A tryptophan sits in a loop on the surface of our target, a bacterial Nudix hydrolase domain-containing protein. The site around it mixes small hydrophobic side chains, aromatic rings and charged groups, and the design facing it is a 76-residue minibinder.

The target sequence: MAFQDMYRLSAHAVLFNASNQVLLLKATYADHAWGLPGGALDMGETIHQALVRECQEEIGCDVEVEYLSGVYFHQAVQSHAFIFKCKVSEHVDIQLSDEHSEYRWFNLDELSKVQRIRVEDCLNFNGTVISRAF

The starting binder: QKHLSRHMRDRITGAFLGVGLYDDDVDAADLNRAFQETKRQLIADPGLTEIRVPLKKGMTVVVRIKGGDVFARIER

Here is the predicted structure of the unmutated complex.
């Protein structure tokens, strides 16, 4: 390869319930914990297509994208994460794939610092997309 | 010339991203250095099942590889 400056792109969904708790999924193959539904783009996808595909794969839901709230550069892995406010139909039945063992609705004060910042930016969206580095 | 498969690169990336999301004390640039070193060691020896990379402030990232899955934790 003659060109080495590459970034990973990922898209993640923030889904709130009526109590303003956020949906997180617990990965079965990583030693951590809880993350937003989402993942890396496949070749040939738009960021919105990747978001919808990941949600269908991971939680079995057709999400509606409301807005992009922020773009976050995660320096440790040279990844730009795109965070979307999403909603699902009122009769949603979450169906996990083999990649996740659990789902749970979290209060914002239960989140790690980085995750809370990303989710709070989403909750407090005022029409301006936030850009941050971690 | 050796390189990591796309699958393994994705698993390593996910493991290190998780550390960055959940461990408030780990410096992101320091963690990136460990991320690159982990990839380098696995390229050099694909049979490794554990990699330990020292970080600043007496921390160590411990990476374990089992059955195609990658796990990373901070030890203090």
């Amino acid at each position: 390869m003659a060109f080495q400056d590459m970034y990973r792109l990922s898209a993640h969904a923030v889904l709130f319930n009526a109590s303003n708790q956020v949906l997180l999924l617990k990965a079965t193959y990583a030693d951590h914990a809880w993350g937003l539904p989402g993942g890396a783009l496949d070749m040939g996808e738009t960021i919105h297509q990747a978001l919808v595909r990941e949600c269908q794969e991971e939680i079995g839901c057709d999400v509606e994208v409301e807005y992009l709230s922020g773009v976050y550069f995660h320096q440790a892995v040279q990844s730009h994460a795109f965070i979307f406010k999403c909603k699902v139909s009122e009769h949603v039945d979450i169906q996990l794939s083999d990649e996740h063992s659990e789902y749970r609705w979290f209060n914002l004060d239960e989140l790690s610092k980085v995750q809370r910042i990303r989710v709070e930016d989403c909750l407090n969206f005022n029409g301006t997309v936030i850009s941050r580095a971690f | 010339q050796k390189h990591l498969s796309r699958h393994m690169r994705d698993r390593i990336t996910g493991a290190f991203l998780g550390v960055g999301l959940y461990d408030d004390d780990v410096d992101a640039a320091d963690l990136n250095r460990a991320f690159q070193e982990t990839k380098r060691q696995l390229i050099a020896d694909p049979g490794l099942t554990e990699i330990r990379v020292p970080l600043k402030k007496g921390m160590t990232v411990v990476v374990r590889i089992k059955g195609g899955d990658v796990f990373a934790r901070i030890e203090r």

All the structures and binding outcomes here come from computation, and none has been measured.

At the start, the binder's first helix lays T13 and L17 against target V77, L21 against target V114, and Y22 against that tryptophan, W34. The second helix covers target Q75, A76 and V77, while F71, on the third strand, rests on the target loop from Y29 to D31. Every mutation is in the binder, and each mutant is compared with the baseline, the best design so far.

What does A29->E do in the second helix? Predicted affinity stays about the same, and alanine is kept. Both side chains only graze target Q75, so the added negative charge appears to find no partner.

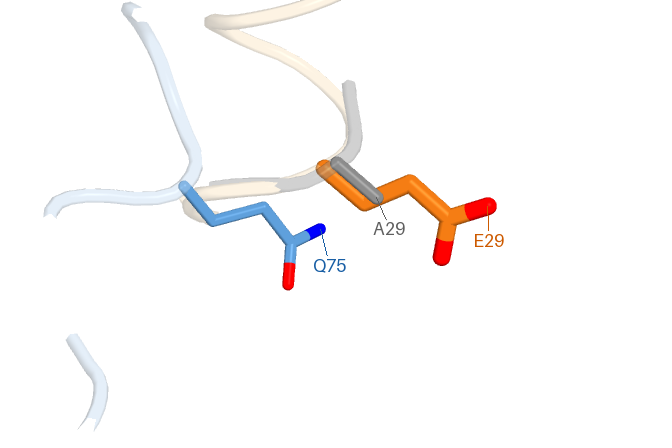
A29->E near target Q75, with the old side chain in gray, the new one in orange and the target in blue. Dashes in these pictures mark polar contacts in a single prediction; the text goes by what most predictions agree on, which may be fewer bonds.

How about A15->N, in the first helix? This mutant is predicted to bind about as well as the baseline, which stands. Alanine has no lasting contact with the target here, whereas asparagine reaches target A30. An extra contact does not necessarily bring a benefit.

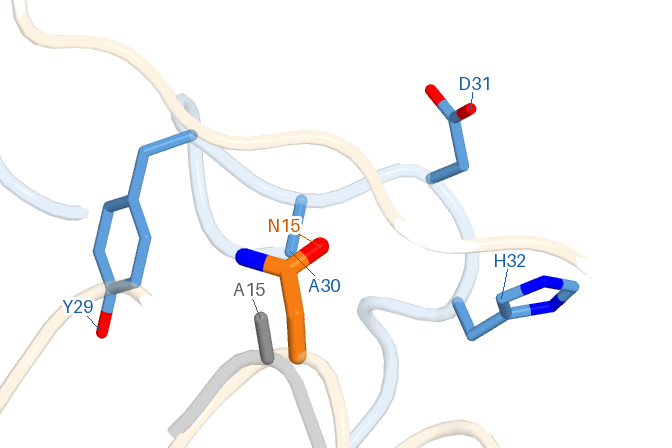
A15->N beside target Y29, A30, D31 and H32.

What happens next door, with G14->P? Predicted affinity falls, so glycine stays. It has no steady contact to lose, yet the proline mutant cannot be placed on the target with confidence. Proline lacks the backbone NH that a helix uses for hydrogen bonding, so it may distort the stretch carrying binder T13 and L17.

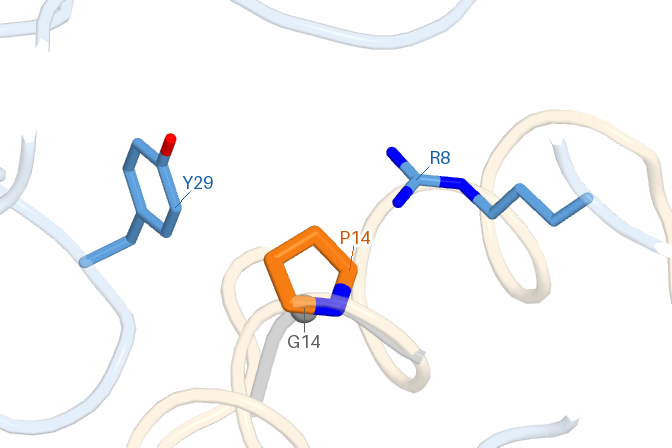
G14->P with target R8 and Y29.

Does A29->V make a difference? Predicted binding is essentially unchanged, and the mutation is set aside. Valine skims target Q75 just as alanine does. Elsewhere, binder Y22 gains a hydrogen bond to the backbone of target G35 and binder A28 leaves target Q75, with no evident net effect.

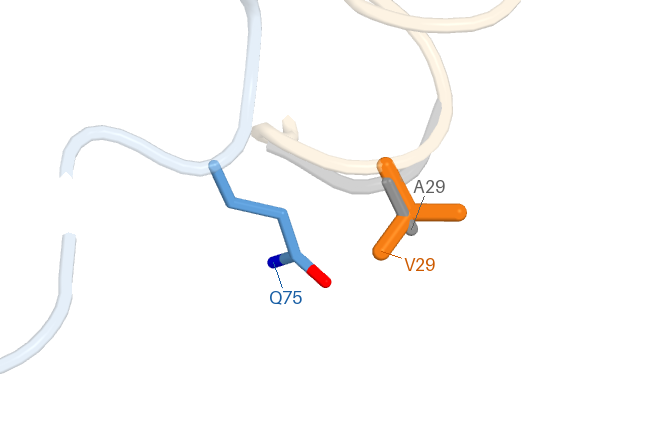
A29->V next to target Q75.

What comes of F71->I, on the third strand? Predicted affinity holds level, and the baseline keeps phenylalanine. Its ring lies against target Y29, A30 and D31, while isoleucine only brushes the latter two. That suggests the ring's packing contributes little.

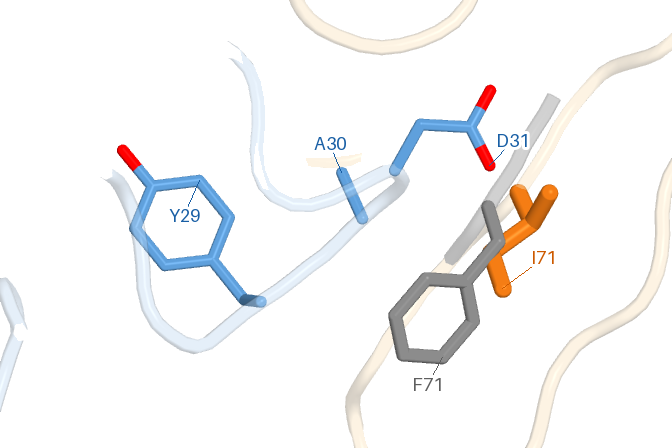
F71->I facing target Y29, A30 and D31.

How does D24->L fare, in the loop after the first helix? The mutant is predicted to bind more weakly and is dropped. Aspartate makes only glancing contact with target K113, but with leucine there is no reliable model of the complex. A short, acidic side chain may suit this loop and the nearby lysine better than a greasy one.

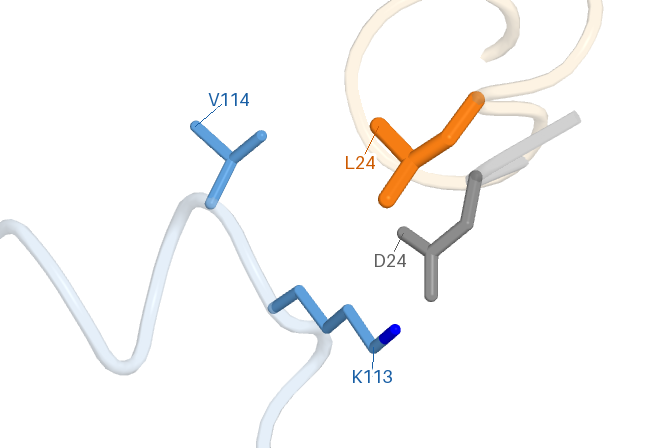
D24->L near target K113 and V114.

And A29->Q? There is no appreciable change in predicted affinity, so alanine remains. Glutamine also just grazes target Q75, although binder D24 now settles against target K113. With charged, branched and neutral polar replacements all behaving alike, position 29 looks peripheral.

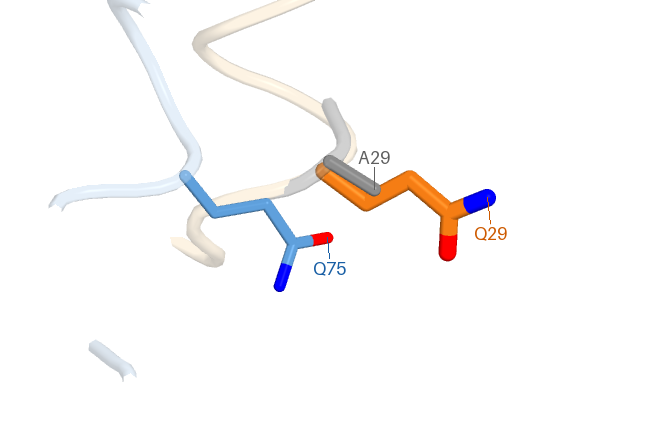
A29->Q alongside target Q75.

What is the effect of F35->I, further along the second helix? Predicted affinity is lower, and phenylalanine is retained. The ring sits against target V77, whereas the mutant's placement is too uncertain to read contacts from. Isoleucine is hydrophobic too, but its shorter, branched shape probably cannot fill the same space.

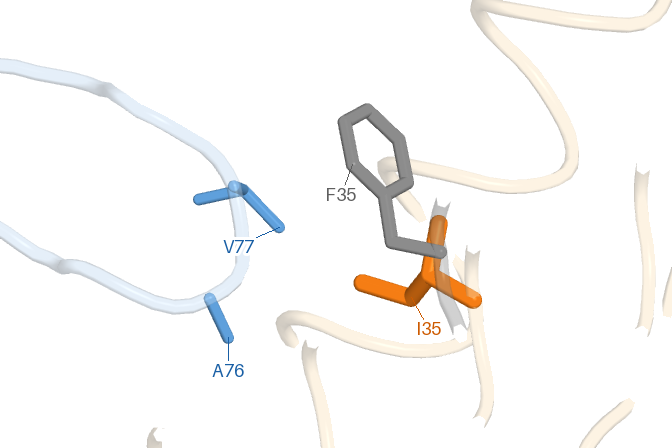
F35->I with target A76 and V77.

What about Y22->N, at the end of the first helix? Predicted affinity rises sharply, and this mutant becomes the baseline. Tyrosine presses against target A33, W34 and S112 and hydrogen bonds to the W34 backbone. Asparagine gives up the packing but still bonds to that backbone.

The neighbors adjust as well. Binder L21 moves from target V114 to Q115, and binder D24 now lies against target K113 and hydrogen bonds to its backbone, while binder A28 loses touch with target Q75. A plausible reading is that the ring is too bulky here, and a compact polar group lets this end of the helix seat better.

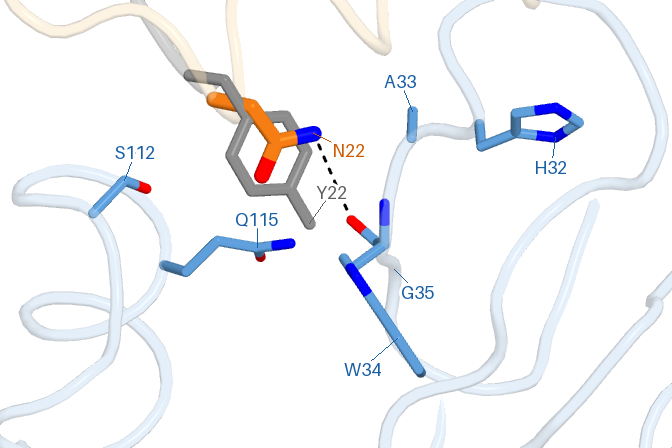
Y22->N among target A33, W34, S112 and Q115.

Where does D24->Q take this baseline? Predicted affinity falls steeply, so aspartate stays. Glutamine still leans on target K113 but loses the hydrogen bond to its backbone, and binder L21 slips from target Q115 back to V114. The longer, uncharged side chain seems to undo much of the arrangement that came with N22.

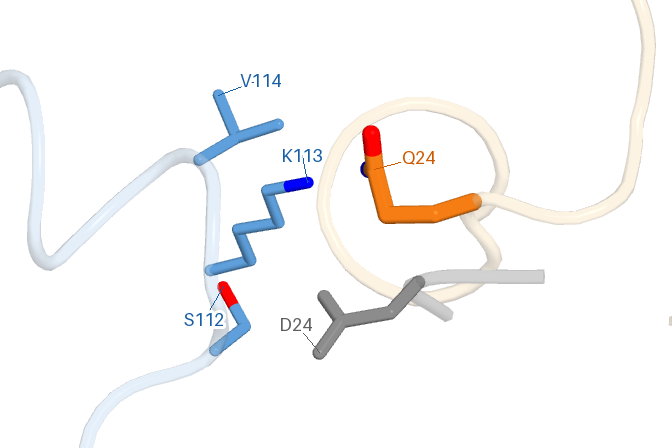
D24->Q beside target S112, K113 and V114.

What if the mutation is D24->T? This mutant is predicted to bind far more weakly and is also discarded. Aspartate's hold on target K113 gives way to a complex that cannot be modelled with confidence. Threonine is small and polar, so those traits alone look insufficient. Taken with leucine and glutamine, it points to a need for aspartate's charge, its shape, or both.

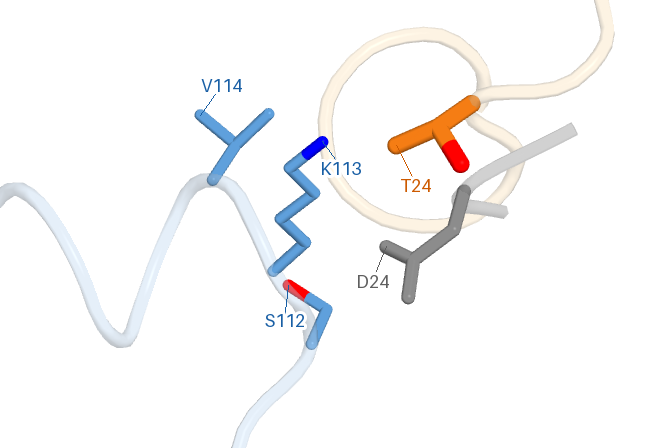
D24->T with target S112, K113 and V114.

How does R9->D, early in the first helix, play out? The mutant is predicted to bind more tightly and takes over as the baseline. Arginine has no stable target contact, while aspartate forms a salt bridge with target R8, and binder T13 gains a hydrogen bond to the same residue. Reversing the charge likely turns repulsion between two arginines into attraction.

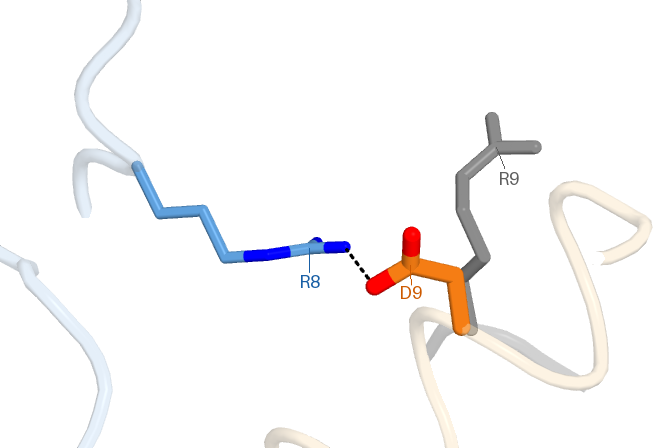
R9->D opposite target R8.

What does N22->F do? Predicted affinity is much lower, and asparagine is kept. In this baseline's model, asparagine sits only lightly against target A33, W34, S112 and Q115. Phenylalanine makes fuller contact with A33 and W34, but binder L21 trades target Q115 for V114, and binder D24 comes away from target S112. As with tyrosine, a ring seems to gain local packing at its neighbors' expense.

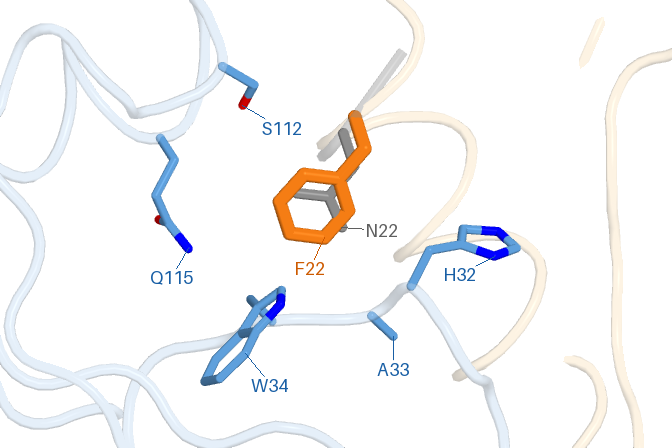
N22->F among target A33, W34, S112 and Q115.

Does D9->E change anything? Predicted affinity is about the same, so aspartate carries on. The longer glutamate makes only slight contact with target R8, without the salt bridge. The earlier gain may therefore owe more to replacing a positive charge with a negative one than to a precise pairing.

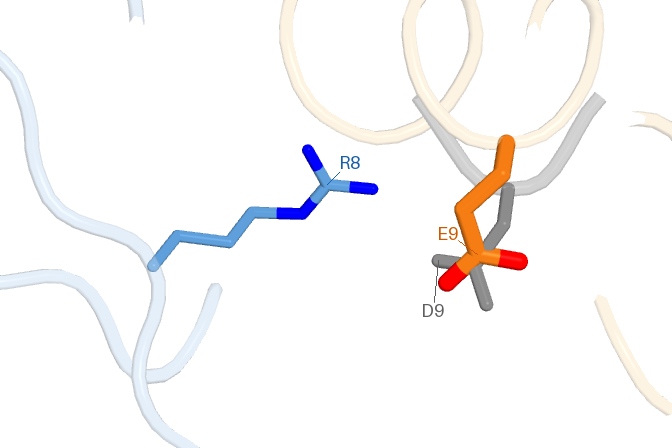
D9->E near target R8.

What follows from G20->F, in the first helix? Predicted affinity rises, and the mutation joins the baseline. Glycine scarcely reaches target V114, whereas phenylalanine nestles against target A76, V114 and F134. Binder L21 adds contacts with target V114 and R118, and binder N22 closes on target A33. The ring probably covers a hydrophobic patch that glycine leaves open.

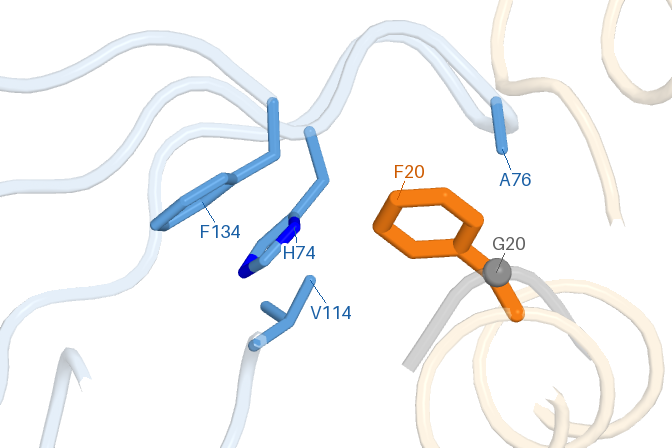
G20->F with target H74, A76, V114 and F134.

How about R73->A, on the third strand? Predicted binding hardly moves, and the baseline is unchanged. Arginine's faint contact with target D31 disappears, as does the packing of binder R11 against target Y29. Neither seems to matter much, despite the opposite charges of arginine and aspartate.

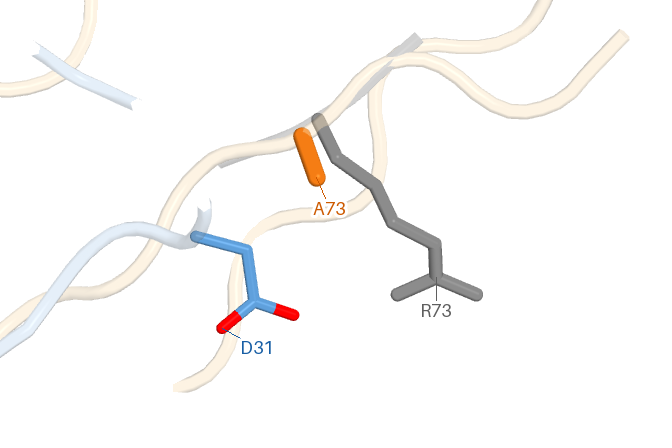
R73->A across from target D31.

What happens with F71->L? The mutant is predicted to bind about as tightly as the baseline, so phenylalanine stays. Leucine keeps the contact with target Y29 and adds A30, while binder R11 parts from target Y29. Together with isoleucine, this suggests that position 71 accepts several hydrophobic shapes.

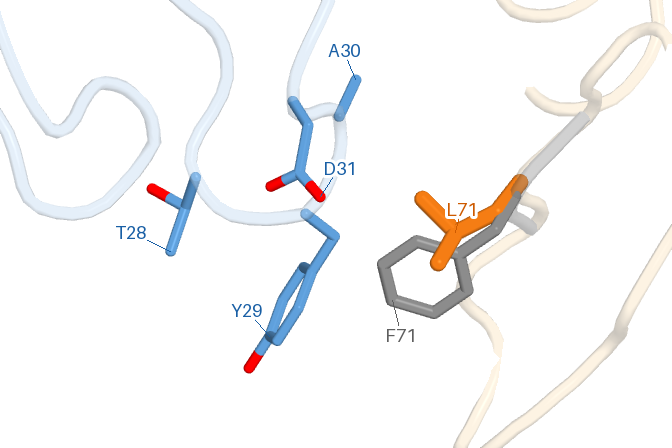
F71->L facing target T28, Y29, A30 and D31.

What is the result of N22->V? Predicted affinity falls, and asparagine remains. Both side chains rest against target A33, but valine has no polar group to keep the hydrogen bond to the target W34 backbone, and binder L21 loses target Q115. The setback is smaller than with phenylalanine, consistent with both size and polarity mattering here.

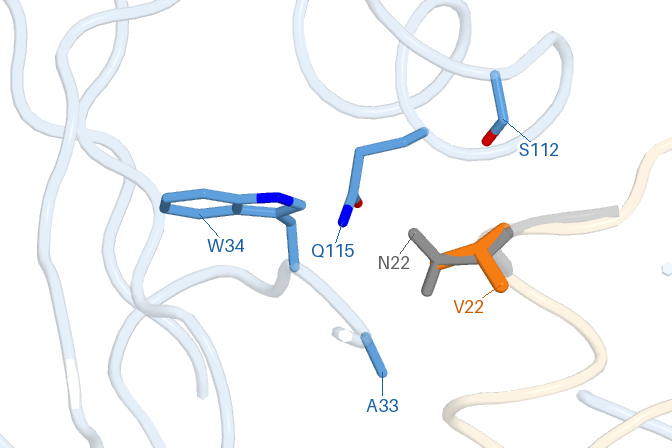
N22->V beside target A33, W34, S112 and Q115.

The best design in the series carries R9->D/G20->F/Y22->N. It is predicted to bind far more tightly than the start, and its interface is modelled with confidence.

Its sequence: QKHLSRHMDDRITGAFLGVFLNDDDVDAADLNRAFQETKRQLIADPGLTEIRVPLKKGMTVVVRIKGGDVFARIER

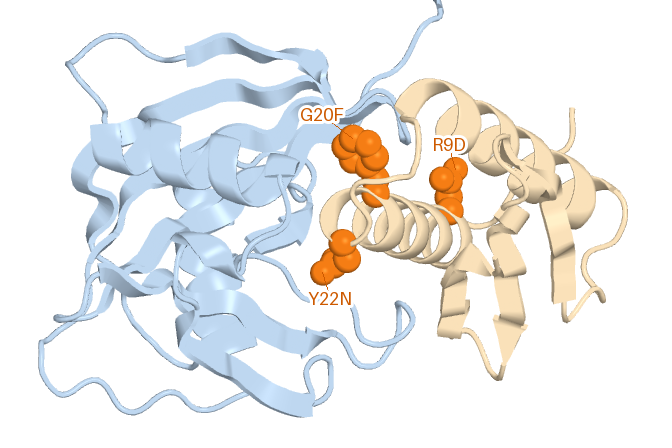
The whole final complex, with the target in pale blue, the binder in pale orange and the side chains of R9->D/G20->F/Y22->N as orange spheres.

So what does this target want from a binder? The predictions favor hydrophobic cover for its nonpolar surface: a large ring at binder position 20 against target A76, V114 and F134, and phenylalanine over isoleucine at 35 against target V77. Binder L17, L21 and L31 extend the packing, and binder N32 hydrogen bonds to the backbone of target Q75 and A76, though no mutant tests these positions.

Around that surface, the predictions favor well-matched polar side chains. Asparagine does best at binder position 22, where it reaches the target W34 backbone with little bulk, and aspartate does best at 24, beside target K113. Either acidic residue serves at 9, near target R8, which binder D10 and T13 also engage. Positions 15, 29, 71 and 73 tolerate the replacements tried. For higher predicted affinity, avoid arginine at 9, proline at 14, an aromatic ring or valine at 22, and leucine, glutamine or threonine at 24.